The target is a putative molybdenum carrier protein from Gammaproteobacteria.

Target sequence: MTLQRIISGGQTGADRGALDAALEAGFPCGGWCPDGRKAEDGPIDPRYPVEALPGAGYRKRTIRNIQDSDGTVIFSPGEPVGGSALTFAQCERLGKPCLVIDTSQYTPTRAAEVLEGTLQQRHIQVLNVAGSSEGRNPGIQTYVRETFGVLLGSGRRKESLVDR

Starting binder sequence: QEERKREKKKKAAFLYKEIRKLYRGYKKKSENGDVKVNGGNKEMAKAAKLLDEIEDDDDDDDDDFQ

Modelled complex:
């Protein structure tokens, strides 16, 4: 697996689910969060290894994470809305690979398969994760955590077997 | 005052409509496995830049940012 690092903005929901899974797997993760470690549920817990971008709100830290990545995955039930739509537009503007996973269409296992294929095809080493907040779409944090749990377990074992 | 808030909401609604059109095009291309890397089209670049300007104005208002 070419993936080396997972980053996000640290928001509840998709951002946090990816960090949860990376921490559980011992997989490198980080990213830029807003100044003051701002998130929907209050200041982001210090256990999440995100770094506050001085003077930045949600918008600036999202742009910076896209710029620092090789590609972005967006998790959204149906069409991206709100901040997820803005993230999609910014990826298109910046010419960065962008995969949108419709959480109403795929199970976490199927989502992991689609994501793994994109990571290999695009040779993504640093993946930015975005999507709905937990407040907007309850349950999405668990969905994303499970998706990355499958991805990080499957990709690591497949890569080890192939290297033989 | 309230006029400025109404103008911002109108601009945001227009921009979200444009983003939905772009997403629909993306969805057709992703069915063929083709994802553009070169920044998409020039109209998208203008729309994204305008969205950045609107969000700068509303950074402390979380109603539109998720």
């Amino acid at each position: 697996m070419t993936l080396q690092r997972i980053i996000s903005g640290g928001q509840t929901g998709a951002d946090r689910g990816a960090l949860d899974a990376a921490l559980e797997a011992g997989f490198p993760c980080g990213g830029w969060c807003p100044d003051g470690r701002k998130a929907e549920d209050g200041p982001i817990d210090p256990r999440y290894p995100v770094e506050a971008l001085p003077g930045a709100g949600y918008r600036k830290r999202t742009i910076r994470n896209i710029q620092d990545s090789d590609g972005t995955v967006i998790f959204s039930p149906g069409e991206p809305v709100g901040g997820s739509a803005l993230t999609f537009a910014q990826c298109e503007r910046l010419g960065k690979p962008c995969l949108v996973i419709d959480t109403s269409q795929y199970t976490p296992t199927r989502a992991a398969e689609v994501l793994e294929g994109t990571l290999q095809q695009r040779h993504i080493q640093v993946l930015n994760v975005a999507g709905s907040s937990e407040g907007r779409n309850p349950g999405i944090q668990t969905y994303v955590r499970e998706t990355f749990g499958v991805l990080l377990g499957s990709g690591r074992r497949k890569e080890s077997l192939v290297d033989r | 005052q309230e006029e400025r808030k109404r103008e911002k909401k109108k601009k945001a609604a227009f921009l979200y409509k444009e983003i939905r059109k772009l997403y629909r095009g993306y969805k057709k291309k992703s069915e063929n496995g083709d994802v553009k890397v070169n920044g998409g089209n020039k109209e998208m670049a203008k729309a994204a830049k305008l969205l950045d300007e609107i969000e700068d104005d509303d950074d402390d208002d979380d109603d539109d940012f998720q």

All structures and binding effects described here are inferred by computation, not observed in experiments.

## Variant 1

With Y23K, G39Q, A48Q and L51W, the binder ranks far worse than the starting design, which remains the running best. No reliable binding mode emerges. Binder Tyr23 originally lies against target Glu79, Pro80, Phe88 and Val100, a largely nonpolar patch that probably suits a ring better than lysine. Larger side chains at binder positions 48 and 51 may also crowd the target helix bearing Leu86 and Ala89.

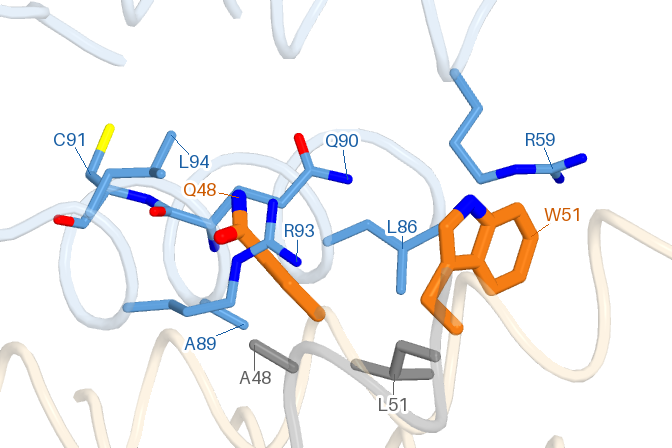
L51W and A48Q overlaid on the earlier pose near target Leu86, Ala89 and Arg93, with old side chains gray, new ones orange and target residues blue. Only one of the repeated predictions is pictured each time, with dashes for its possible hydrogen bonds; the text counts only contacts that most of the models share.

## Variant 2

Predicted affinity is far lower after Y23K, R24E, D59I and F65L, and the model cannot place the binder reliably. Besides removing the tyrosine ring again, this variant turns binder Arg24, a salt-bridge partner of target Glu79, into an acid that would be expected to repel it.

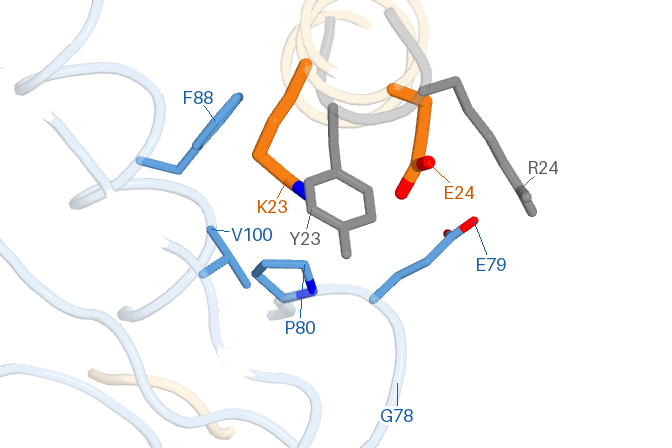
Y23K and R24E overlaid on the earlier pose near target Glu79, Pro80 and Phe88.

## Variant 3

The combination D34E, K36L, D63E and F65R ranks better and becomes the running best. In a shifted pose, the binder's longer Glu34 reaches target Val114, and Leu36 rests against target Leu99, a natural hydrophobic pairing. In the binder's tail, Glu63 forms a backbone hydrogen bond with target Gly83, and Arg65 meets target Tyr58. All four positions previously made little or no contact, so none can be singled out.

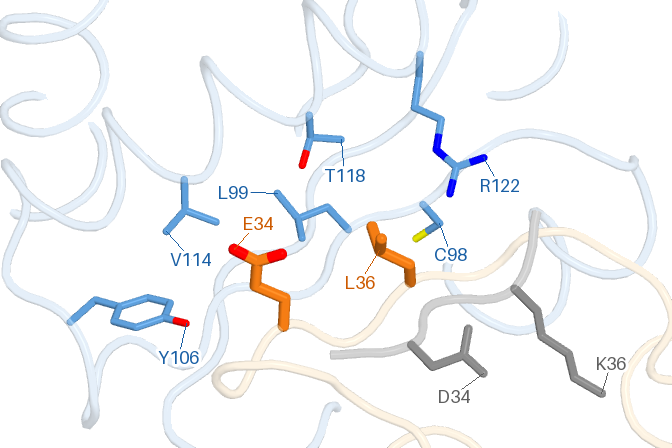
D34E and K36L near target Leu99 and Val114, with the old binder overlaid on the new pose.

## Variant 4

A binder carrying I19E, N32G and R65K is predicted to bind far more weakly. Binder Ile19 covered target Ala85 and Ala89. Glutamate brings a charge onto this nonpolar surface and close to the like-charged target Glu79, a plausible cause of the decline. The other changes remove a hydrogen bond to target Tyr106 and the contact with target Tyr58.

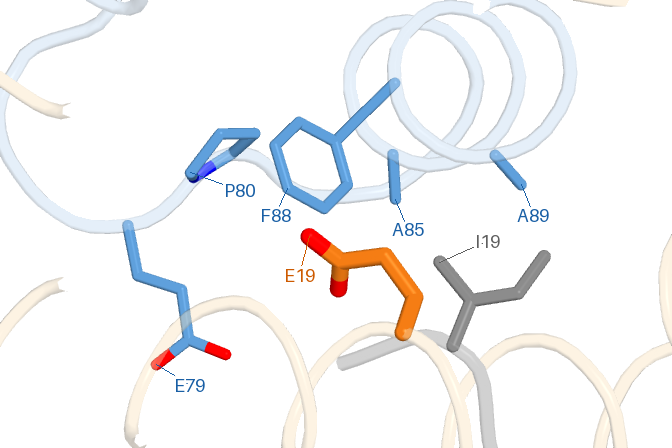
I19E among target Glu79, Ala85, Phe88 and Ala89.

## Variant 5

A45M, D64G and R65K leave predicted affinity about the same, and the running best stands. Binder residue 45 trades contact with target Arg93 for Glu92. The tail loses its Asp64 salt bridge to target Arg59 and its Arg65 contact with target Tyr58, while binder Glu55 and Asp56 gain hydrogen bonds. The tail's contacts seem partly interchangeable.

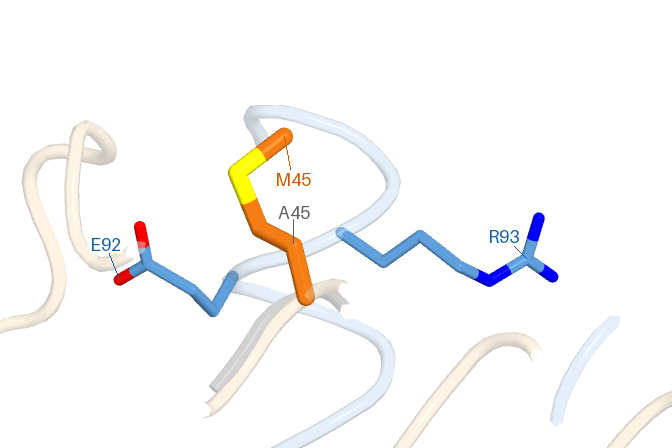
A45M beside target Glu92 and Arg93.

## Variant 6

By the model, Y23E, N41S and R65Y make binding far less likely, leaving no dependable pose. Binder Glu23 would put an acid beside target Glu79 while uncovering target Pro80 and Phe88. Serine also shortens the binder residue that lay against target Glu92.

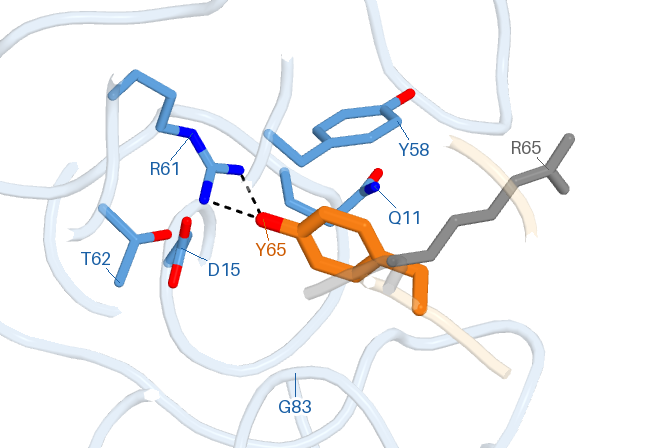
R65Y near target Tyr58, Arg61 and Gly83.

## Variant 7

The variant with V35A, G40D, A48P and Q66R ranks worse. As the pose shifts, binder residue 35 loses its contact with target Phe88 and its backbone pairing with target Val100. Hydrogen bonds also vanish from binder residue 40 to target Glu92, from 48 to target Gln90, and from 66 to target Gln11, Arg61 and Thr87. Proline may additionally distort the binder's second helix.

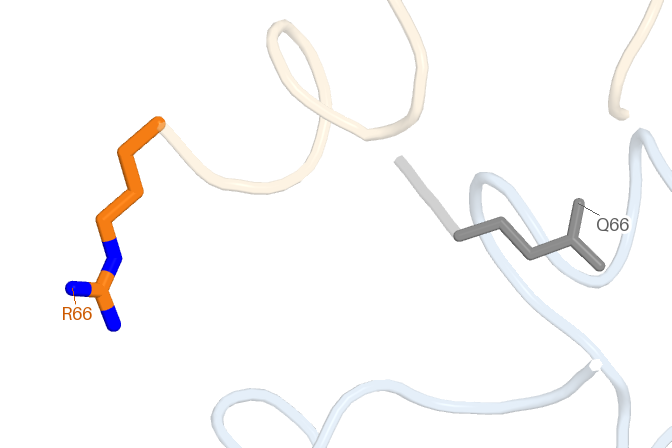
Q66R, with the old binder overlaid on the new pose and no target residue close enough to draw.

## Variant 8

G33A, M44L and K49E raise predicted affinity, giving a new running best. The pose shifts, and binder Ala33, where glycine only grazed the target, contacts target Gln105 and hydrogen-bonds through its backbone to target Asp102 and Tyr106. Binder Lys27 gains a salt bridge to that same Asp102. Binder Leu44 keeps methionine's contacts with target Phe88, Ala89 and Glu92. K49E removes a positive charge beside target Arg93, which may help even though the glutamate makes little contact.

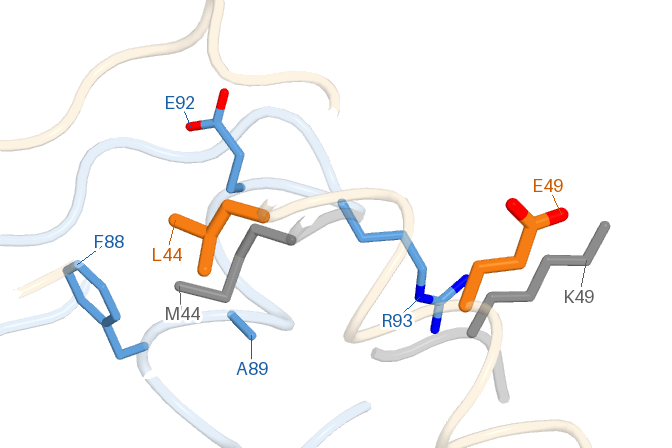
M44L and K49E near target Phe88, Ala89, Glu92 and Arg93.

## Variant 9

After R24L, L44V and D57E, the design ranks far worse. Binder Leu24 cannot form arginine's salt bridge with target Glu79, whereas Val44 retains leucine's partners. Binder Asp57 had hydrogen-bonded to the backbone of target Gly57, Arg59 and Lys60, and glutamate loses all these bonds. Its charge is the same, so side-chain length probably matters here.

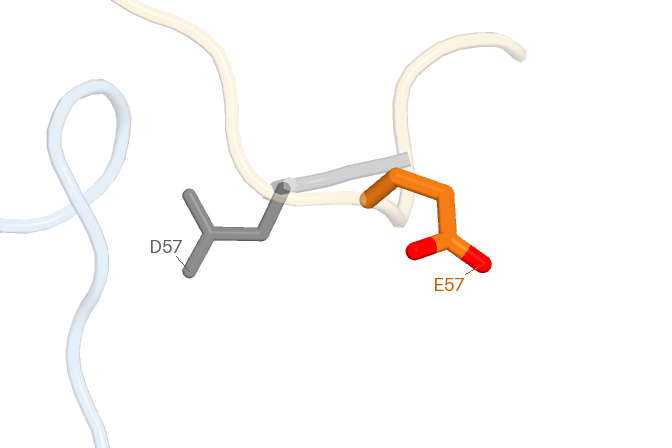
D57E, with the old binder overlaid on the new pose and no target residue near enough to show.

## Variant 10

The changes Y23K, E34S, L44I and R65H give far weaker predicted binding and an uncertain placement. The Tyr23 ring is again missing. Serine is also probably too short to replace binder Glu34, which touches target Leu99 and Val114 and hydrogen-bonds to target Tyr106.

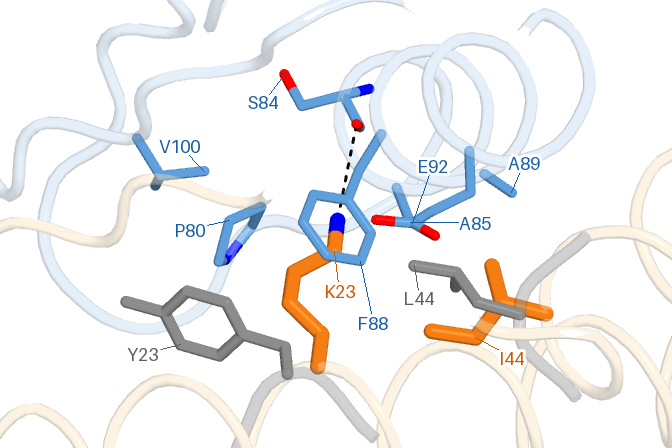
Y23K and L44I near target Pro80, Phe88, Ala89 and Val100.

## Variant 11

With R20Q, K27R, A33V and L36M, predicted affinity is lower. In the shifted pose, binder Gln20 makes a hydrogen bond to target Glu79 in place of a salt bridge, and binder Arg27 does not retain lysine's bridge to target Asp102. Binder Val33 loses alanine's backbone hydrogen bonds, perhaps because it is too bulky. Binder Met36 extends to target Cys98 and Arg122, evidently without offsetting the losses.

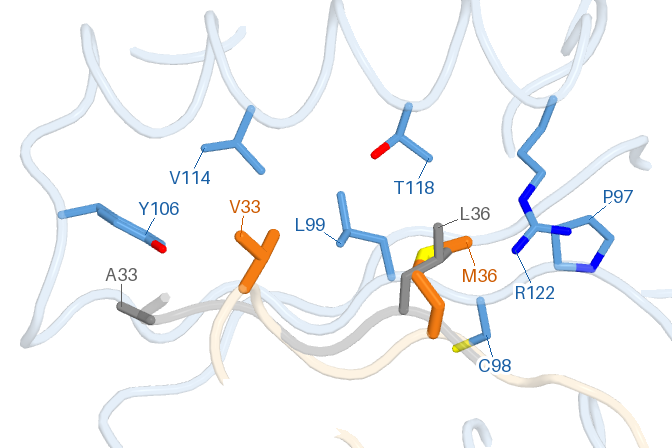
L36M and A33V near target Leu99, Tyr106, Thr118 and Arg122.

## Variant 12

N32S, V37I, N38E and D57E together rank worse. Binder Ser32 stays marginal, Ile37 preserves valine's contacts, and Glu38 gains a salt bridge to target Arg122 while leaving target Pro97. As in variant 9, binder Glu57 loses aspartate's hydrogen bonds to the target backbone, making D57E the likeliest liability.

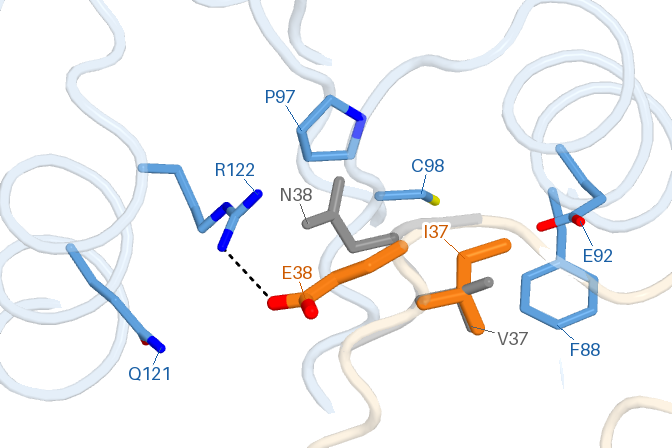
V37I and N38E near target Phe88, Pro97, Cys98 and Arg122.

## Variant 13

The model finds binding far less likely with N38E, G39N and D62T, and settles on no clear pose. Variant 12 retained a pose with N38E, and binder Asp62 only brushed the target. Suspicion therefore falls on replacing binder Gly39, whose backbone hydrogen-bonds to target Glu92 and may need glycine's flexibility.

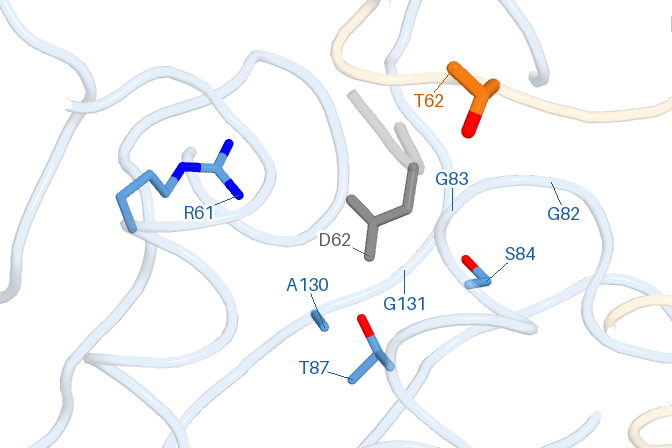
D62T overlaid on the earlier pose near target Arg61, Gly82 and Gly83.

## Variant 14

A design with Y23V, A48F and D61M is predicted to bind far more weakly, with no trustworthy pose. Valine is nonpolar but probably too small to span target Pro80, Phe88 and Val100 as Tyr23 does. Phenylalanine poses the opposite problem, since binder Ala48 already sits close against target Ala89, Gln90 and Arg93.

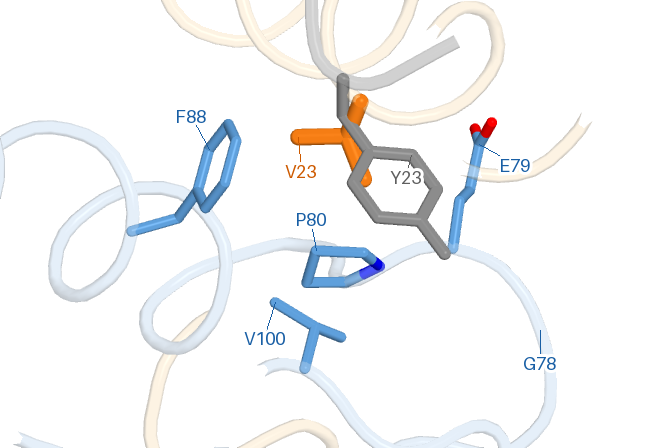
Y23V overlaid on the earlier pose near target Pro80, Phe88 and Val100.

## Variant 15

Introducing A45E, A48D and E49Q lowers predicted affinity. Although the new acids might seem to complement target Arg93, neither forms a salt bridge. Binder Glu45 loses contact, and Asp48 keeps only Arg93 among its target partners. The pose shifts, breaking the binder's bonds to target Asp102. Small side chains appear to fit this helix face better.

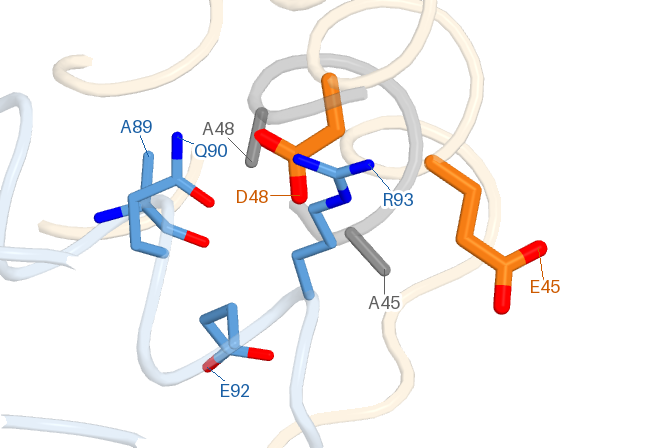
A48D and A45E near target Ala89, Gln90, Glu92 and Arg93.

## Variant 16

With N38D, D52N and D64L, the binder ranks better, and all three changes are kept. Binder Asp38 adds a salt bridge to target Arg122 and, unlike the earlier glutamate, stays against target Pro97. Binder Asn52 exchanges salt bridges with target Arg59 and Arg93 for hydrogen bonds to Arg59 and Gln90, while Leu64 makes only glancing contact. The new bridge may contribute, but no change is tested alone.

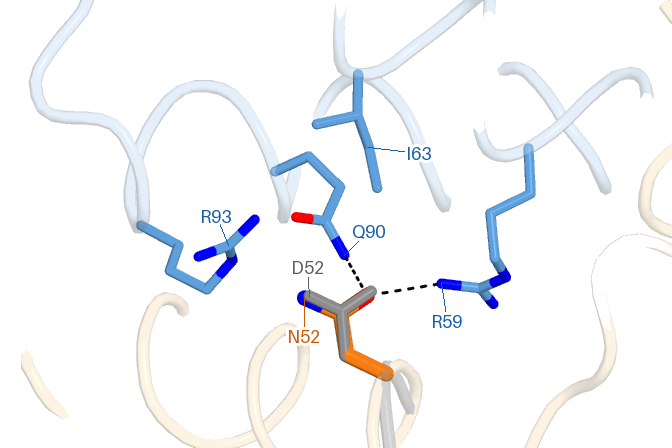
D52N near target Arg59, Gln90 and Arg93.

## Final design

The best design overall is variant 16, which also carries the changes of variants 3 and 8. It ranks far better than the starting design, and its interface is predicted with confidence.

Final binder sequence: QEERKREKKKKAAFLYKEIRKLYRGYKKKSENAEVLVDGGNKELAKAAELLNEIEDDDDDDDELRQ

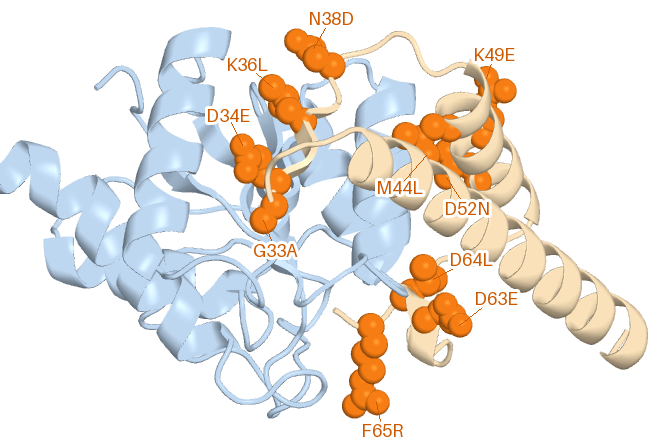
The final complex, with the target pale blue, the binder pale orange and side chains that differ from the start as orange spheres.

## What the predictions favor

Because changes come in groups, these preferences are inferences. On the binder's first helix, the predictions favor tyrosine at 23 over target Pro80, Phe88 and Val100, and a hydrophobic residue at 19 against target Ala85 and Ala89. Arg20 and Arg24 complement target Glu79, and Lys27 complements target Asp102.

The binder's strand pairs with target Cys98 and Val100 through the backbones of Val37 and Val35. Around them, the favored residues are a small Ala33, a long Glu34 reaching target Tyr106, a hydrophobic Leu36 on target Leu99, and a short, acidic Asp38 at target Arg122. Binder Gly39 and Gly40 present their backbones to target Glu92.

On the binder's second helix, leucine suits position 44 against target Phe88 and Ala89, and alanine suits the close approach at 48. In the tail, Asp57 appears to have the length needed to bond with the backbone of target residues 57 to 60.

The predictions argue against replacing binder Tyr23, placing acids near target Glu79, enlarging Ala33, Gly39 or Ala48, and lengthening Asp57.